Side-chain substitutions in a minibinder against alkaline shock protein 23

The site on alkaline shock protein 23 from Oscillospiraceae poses a mixed chemical problem. A strand offers backbone groups that need hydrogen-bond partners, while nearby helices and loops set hydrophobic side chains among polar and charged ones. A binder covering this surface must make up for the water it displaces from each. All structures and effects on binding described here are computed, not measured, and may be mistaken.

The target sequence, possibly one domain of the protein, is: MGESREYMTLPEENGSINISEEVIASIAVGAVREVEGVSGMMTAMGNSVTDLMNNRKNAQKSAKGVKIDATGAALTLDLYLTVEYGHPIPEVAENAQRAVMSSVEAMTGCAVEKVNIHVGGVTLN

The 87-residue starting binder is: SYKEYKFDTSEVEKKYGVTGISVVARQKLNPEKLEVDFEFFDKKSGKTMDITKTILAQDGKVDFLSEEEAEKYMERFAPMFVRFIRQ

The predicted pose of the binder on its target:
């Protein structure tokens, strides 16, 4: 009862669509997980997303490692991720940026102004 | 006025390899606009996705979506939901 969801109202031909931040974030996470060298997601505080899901009192609606800003005419996304050891971070980040922008635009029709990739760590998997 | 349409999800389930999904379109019509809420529900996870499409009257005219029109919107939104429940 009473989920507090933030919805984005997006202009379309002769009207609009209203879609939740949660769905947009899921698309972004799915896109970045397909990028070679991405090993996981983190919050802006450097915690793993799994740790925050276990701490329900402090959980954020955007605790998937994605922040979405829709105050302008286009979306700005910030993703916080880890990179697998042995992959060049700048290349992984560029590929992640491109994949997220492409997937969000293709699936939602939302214009994406900027995707910021924040690499908060390296994993040894 | 109001109109509700429950979709047959069998083709979406087959196409994307998912089961236990339901989709309903709930349409609210007035002289100024049509608002259609597409509600996707996954029985396995309990996850729900709602997308509201608003269509403004043109020349003072707007009507409910036909079943064919509603189906096209559902088909457009389905891959978003599939990705959402796979998280």
């Amino acid at each position: 009862m009473g989920e507090s969801r933030e919805y984005m109202t997006l202009p379309e031909e002769n009207g609009s669509i209203n879609i939740s931040e949660e769905v947009i974030a899921s698309i972004a996470v799915g896109a970045v997980r397909e990028v070679e060298g991405v090993s996981g997601m983190m919050t802006a505080m450097g915690n793993s997303v799994t740790d925050l899901m276990n701490n329900r009192k402090n959980a954020q609606k955007s605790a998937k490692g994605v922040k979405i800003d829709a105050t302008g005419a286009a979306l700005t996304l910030d993703l916080y991720l880890t990179v697998e050891y042995g992959h060049p971070i700048p290349e992984v980040a560029e590929n992640a940026q491109r994949a997220v922008m492409s997937s969000v635009e293709a699936m939602t029709g939302c214009a994406v102004e900027k995707v910021n990739i924040h690499v908060g760590g390296v994993t040894l998997n | 006025s109001y109109k509700e349409y429950k979709f047959d999800t069998s083709e979406v389930e087959k196409k994307y390899g998912v089961t236990g999904i339901s989709v309903v379109a709930r349409q609210k019509l007035n002289p100024e606009k049509l608002e259609v809420d597409f509600e996707f529900f996954d029985k396995k996870s309990g996850k729900t996705m709602d997308i509201t499409k608003t269509i403004l009257a043109q020349d003072g005219k707007v009507d409910f979506l036909s079943e064919e029109e509603a189906e096209k919107y559902m088909e457009r939104f389905a891959p978003m939901f599939v990705r959402f429940i796979r998280q």

The binder faces the target mainly with its fourth strand and second helix. Each step makes substitutions in the working design, the best binder so far, and is compared with it.

Step 1 makes K53Q/I55F in the fourth strand. Binder K53 forms a salt bridge with target E12 and rests against target I17, while I55 grazes target N14. The calculation strongly disfavors the pair and yields no reliable complex. Loss of the positive charge is a plausible cause, although the bulky phenylalanine may contribute.

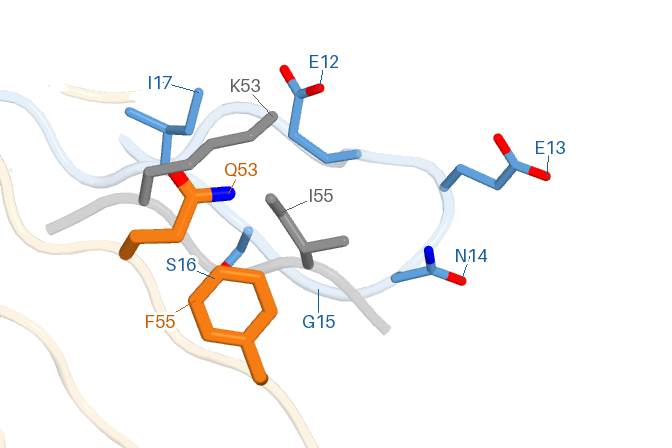
K53Q/I55F beside target E12 to I17, with old side chains in gray, new ones in orange and target residues in blue. Here and below, any dashes link polar atoms that lie close in one sampled model; the discussion ignores those that don't recur across predictions.

Step 2 makes T52S/M80L. Binder T52 pairs its backbone with target N18, and M80, on the second helix, lies against target I19, M107 and T108. This variant is heavily disfavored, and its placement is uncertain. Serine retains the same backbone groups, so suspicion falls on leucine, which branches and lacks methionine's reach.

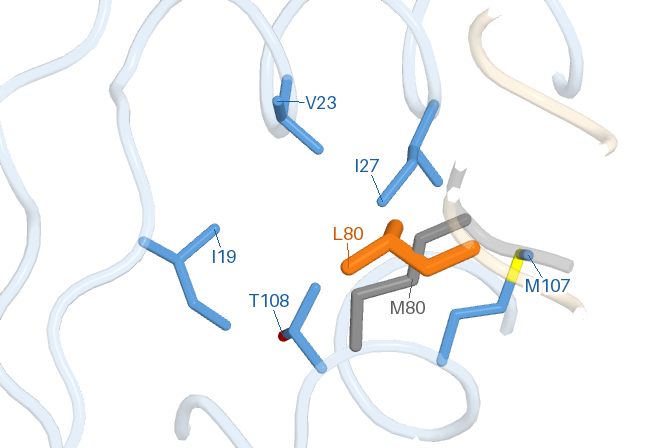
M80L among target I19, V23, I27, M107 and T108.

Step 3 makes D50I/R83A. On the binder strand, D50 skims target Y7 and N18; on the helix, R83 contacts target I27, G30 and M107 and forms a salt bridge with target E34. The calculation favors the pair, which enters the working design. Both new residues make only glancing contacts. Binder I51 also leaves target I19, and Q87 loses a hydrogen bond to target S26. The contacts do not explain the gain, which may reflect isoleucine's preference for strands and alanine's for helices.

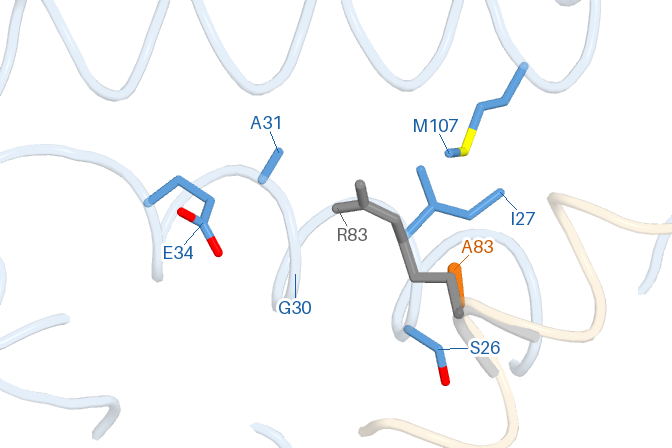
R83A near target I27, G30, E34 and M107.

Step 4 makes T52K/L56Y at two strand positions whose backbones pair with target N18 and N14, respectively. The calculation is essentially indifferent, and the working design stands. Both pairings persist, and the tyrosine adds contact with target G15. Because these hydrogen bonds use the main chain, they can probably accommodate quite different side chains.

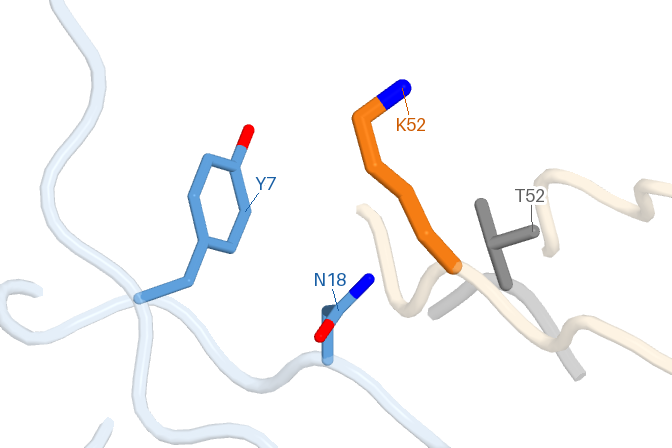
T52K beside target Y7 and N18.

Step 5 makes F77L/F84I on the binder helix, where F77 meets target I17 and F84 meets target E22 and V23. The variant is strongly disfavored, with no dependable binding geometry. Shrinking two aromatic residues together may leave the helix face poorly filled, though their effects cannot be separated.

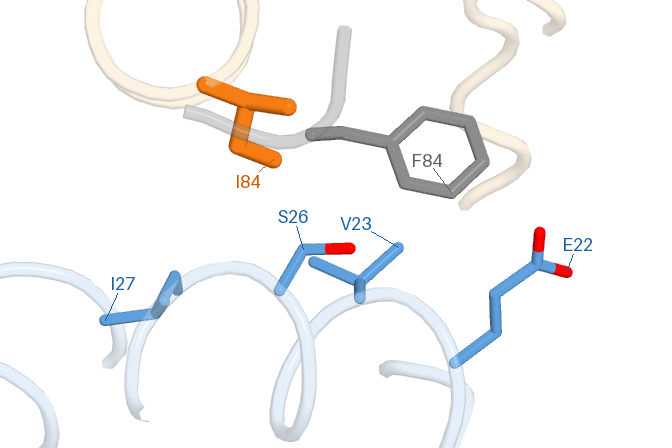
F84I near target E22, V23, S26 and I27.

Step 6 makes K53I/I55L. The lysine engages target E12 and I17, and binder I55 brushes target N14 and G15. The calculation disfavors this by a wide margin. The new I53 still reaches target I17, and L55 remains peripheral, but the salt bridge is gone. Hydrophobic contact alone appears insufficient at position 53.

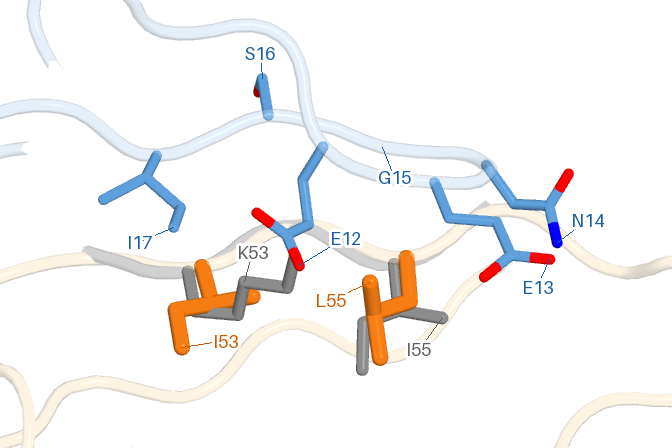
K53I/I55L along target E12 to I17.

Step 7 makes K53Y/P79E, replacing the same lysine and a helix proline that lightly contacts target M107. The combination is strongly disfavored, and no trustworthy complex emerges. Removing a positive charge while adding a negative one may suit this acidic target poorly.

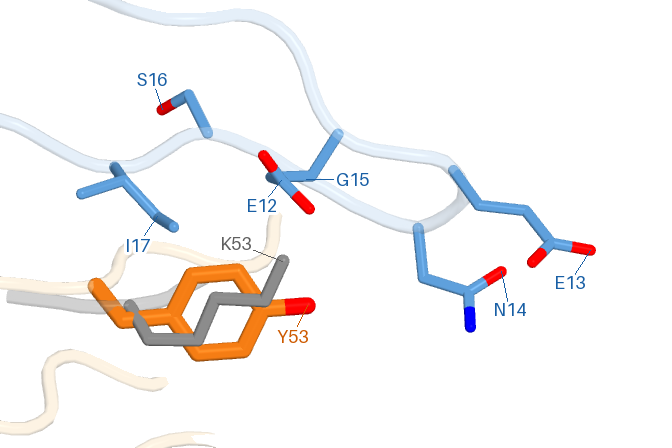
K53Y beside target E12 to I17.

Step 8 makes R76P/Q87M. Binder R76 forms a salt bridge with target E12, and the terminal Q87 lies against target S26. The calculation heavily disfavors the variant and cannot place it reliably. Proline removes the charge and may distort the helix, while methionine gives up a polar amide; either could be responsible.

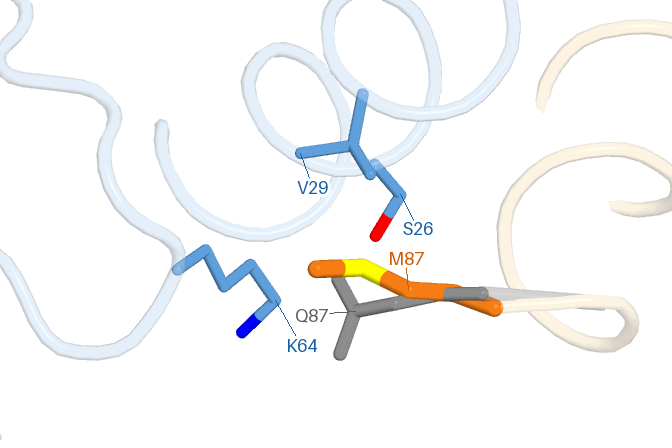
Q87M near target S26, V29 and K64.

Step 9 makes K53L/P79K, again changing the lysine beside target E12 and I17 and the proline near target M107. The pair is disfavored. Binder L53 only skims target E12, S16 and I17, whereas K79 settles against target M107. That contact, or the preserved net charge, may soften the penalty relative to earlier replacements of K53.

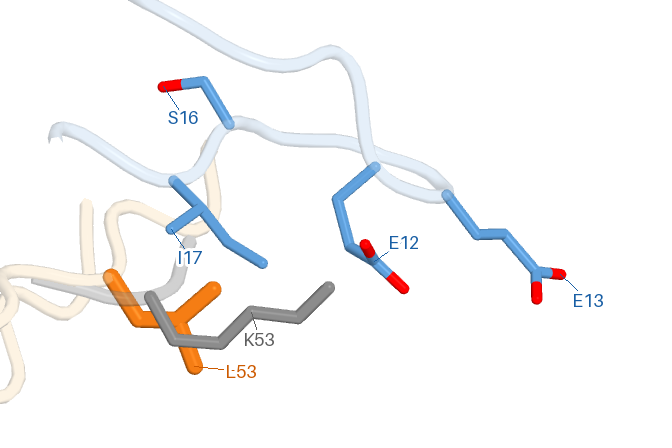
K53L with target E12, E13, S16 and I17.

Step 10 makes I55M/A83G. Both original residues make marginal contacts, I55 with target N14 and G15, and A83 with target S26, I27 and M107. The calculation strongly disfavors the change. Methionine stays marginal, glycine grazes only target M107, and binder K53 loses its salt bridge. Glycine's flexibility may destabilize the helix, a cost that contacts would not show.

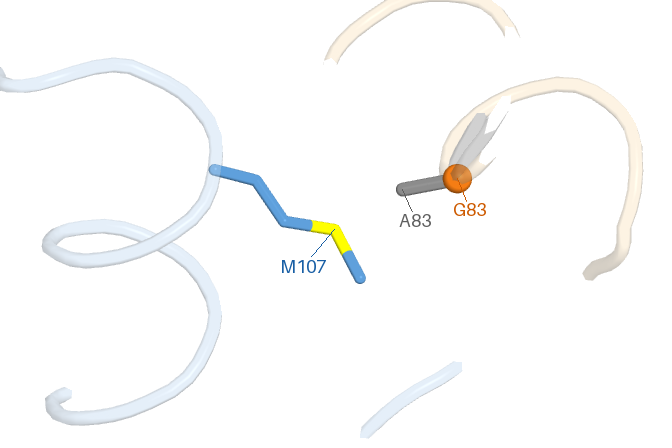
A83G near target M107, with the old binder laid onto the new pose.

Step 11 makes K53R/F84K, exchanging the lysine at target E12 and I17 and the ring at target E22 and V23. The variant is neither favored nor disfavored and is not retained. Binder R53 contacts target E12 and I17 and hydrogen-bonds to the backbone of target E13, while K84 forms a salt bridge with target E22. Binder I51 and M80 gain contacts with target I19 and V23, respectively, and L56 loses one hydrogen bond to target N14. Arginine preserves the charge, and the new interactions plausibly offset the missing ring.

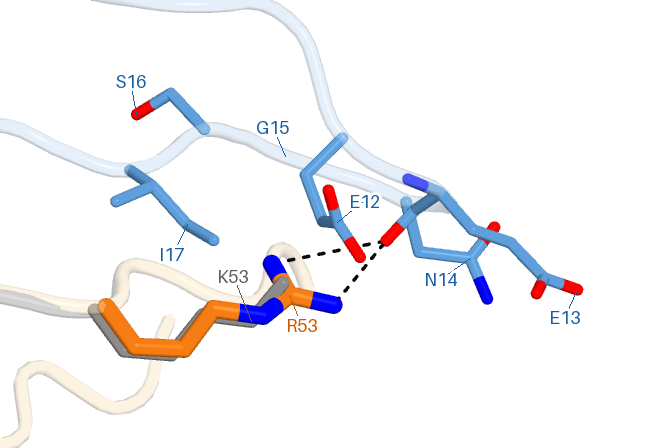
K53R alongside target E12 to I17.

Step 12 makes M80R/A83L. Binder M80 sits among target I19, I27, M107 and T108, with A83 at the rim of that patch. Strongly disfavored by the calculation, the variant has no credible bound arrangement. Burying a charge in a largely nonpolar patch is probably costly, and leucine may add crowding.

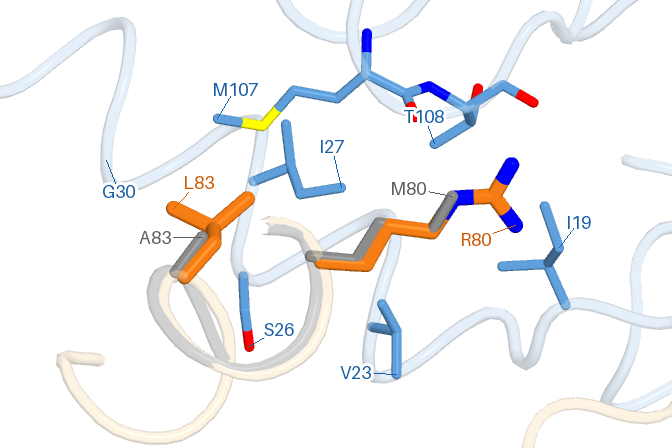
M80R/A83L near target I19, I27, M107 and T108, with the variant laid onto the earlier design's pose.

Step 13 makes M49Y/Q58T. The binder's strand residue M49 contacts target V23, and its loop residue Q58 contacts target N14. The pair is disfavored by a large margin. Yet tyrosine still meets target V23 and threonine hydrogen-bonds to target N14, so the contacts leave this result unexplained.

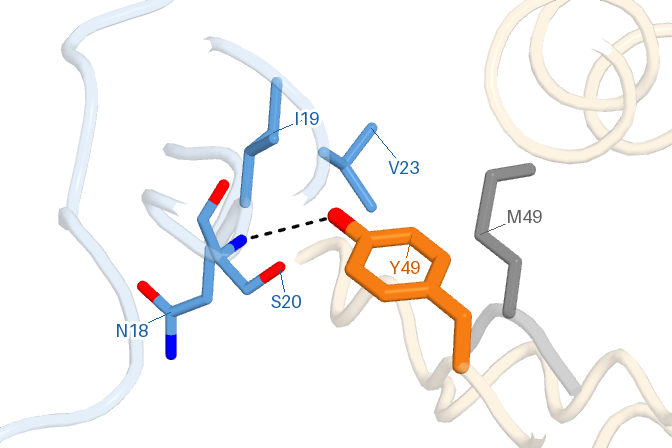
M49Y near target N18, I19, S20 and V23.

Step 14 makes I55S/Q58K, where the isoleucine brushes target N14 and G15 and the glutamine leans on target N14. The calculation favors these substitutions, and both are carried forward. The new residues keep much the same contacts, while binder K53 loses its salt bridge, which is thus apparently dispensable. Serine may reduce exposed hydrophobic surface, and lysine may complement the acidic target loop, but neither is tested alone.

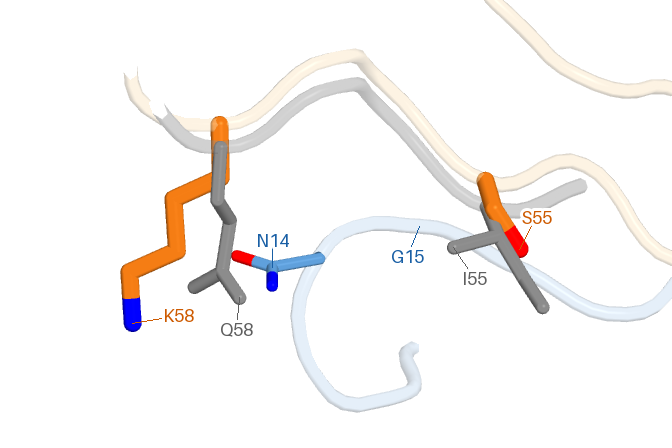
I55S/Q58K beside target N14 and G15.

Step 15 makes L56N/M80W. Binder L56 pairs with the backbone of target N14, and M80 occupies the patch of target I19, I27, M107 and T108. This variant is heavily disfavored. Asparagine loses the pairing; tryptophan hydrogen-bonds to the backbone of target M107 but gives up target I27; and binder I51 regains target I19. The large ring may shift the binder, or asparagine may support the strand poorly.

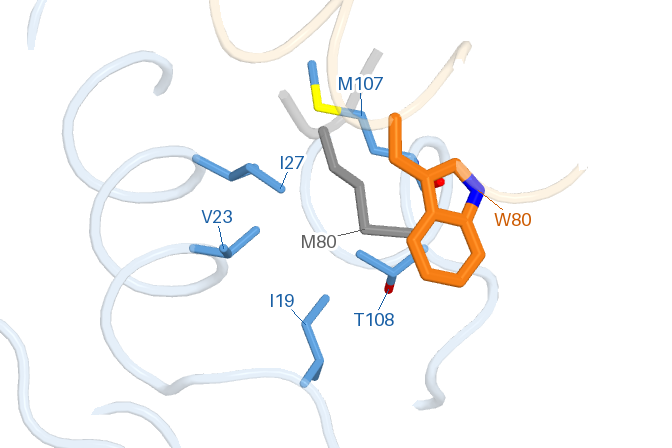
M80W among target I19, V23, I27, M107 and T108.

Step 16 makes N30T/Q87N. Binder N30, on the second strand, has no persistent target contact, while Q87 now rests on target S26 and V29 and hydrogen-bonds to target R33. The calculation strongly favors the pair, which joins the working design. N87 keeps those contacts and adds a backbone hydrogen bond to target K64. The backbone of binder R86 gains one to target R33, although A83 loses contact with target M107. The shorter amide may seat the terminus better, while T30, still without steady target contact, may stabilize its own strand.

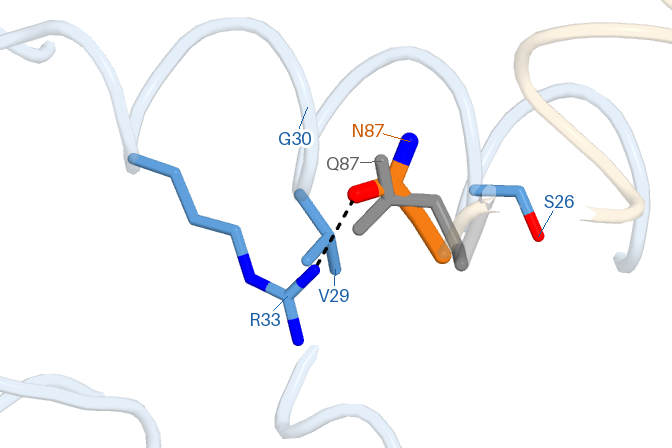
Q87N near target S26, V29, G30 and R33.

Step 17 makes L56P/R76M, altering the backbone partner of target N14 and the salt-bridge partner of target E12. The variant is disfavored. Both interactions disappear, although proline still touches target N14, binder I51 meets target I19 and N87 hydrogen-bonds to the backbone of target S26. Proline lacks an amide hydrogen and methionine lacks a charge, which likely accounts for the decline.

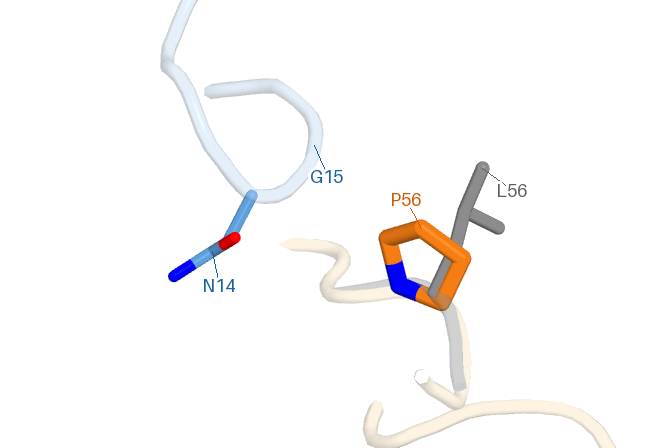
L56P beside target N14 and G15.

Step 18 makes T54E/L56H at strand residues paired with target S16 and N14, respectively. The calculation shows no clear preference, so the working design is unchanged. Both backbone pairings survive, again suggesting that these positions accept varied side chains if the strand stays paired.

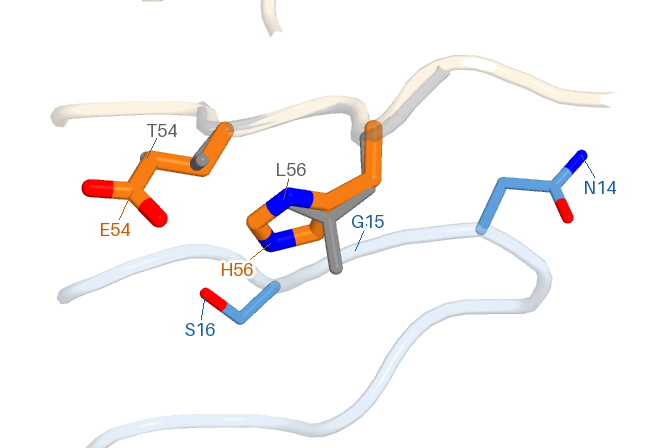
T54E/L56H along target N14, G15 and S16.

The best design overall comes from step 16 and carries N30T/D50I/I55S/Q58K/R83A/Q87N. The calculation strongly favors it over the start and models its interface with confidence.

Its sequence is: SYKEYKFDTSEVEKKYGVTGISVVARQKLTPEKLEVDFEFFDKKSGKTMIITKTSLAKDGKVDFLSEEEAEKYMERFAPMFVAFIRN

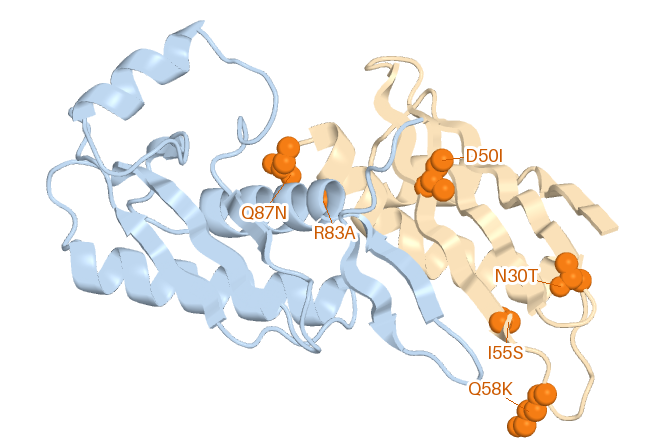
The final complex, with the target in pale blue, the binder in pale orange and side chains that differ from the start as orange spheres.

The predictions favor a binder strand whose positions 52, 54 and 56 pair with the backbone of target N18, S16 and N14. Side chains there can vary, although variants with proline or asparagine at 56 lose that position's pairing. Positive residues appear to suit the region around target E12 and N14: lysine or arginine at 53, arginine at 76 and perhaps lysine at 58.

In the favored hydrophobic face, flexible binder M80 lies among target I19, I27, M107 and T108, with F77 on target I17 and M49 and F84 on target V23. Lysine at 84, paired with target E22, is tolerated alongside K53R. The preferred helix has a small alanine at 83 and is followed by asparagine at 87, with the terminus hydrogen-bonded to target R33 and K64. Since substitutions come in pairs, these individual preferences remain inferences. The predictions argue against a neutral residue at 53, a branched, charged or oversized one at 80, shrinking both phenylalanines together, and placing proline at 76 or glycine at 83.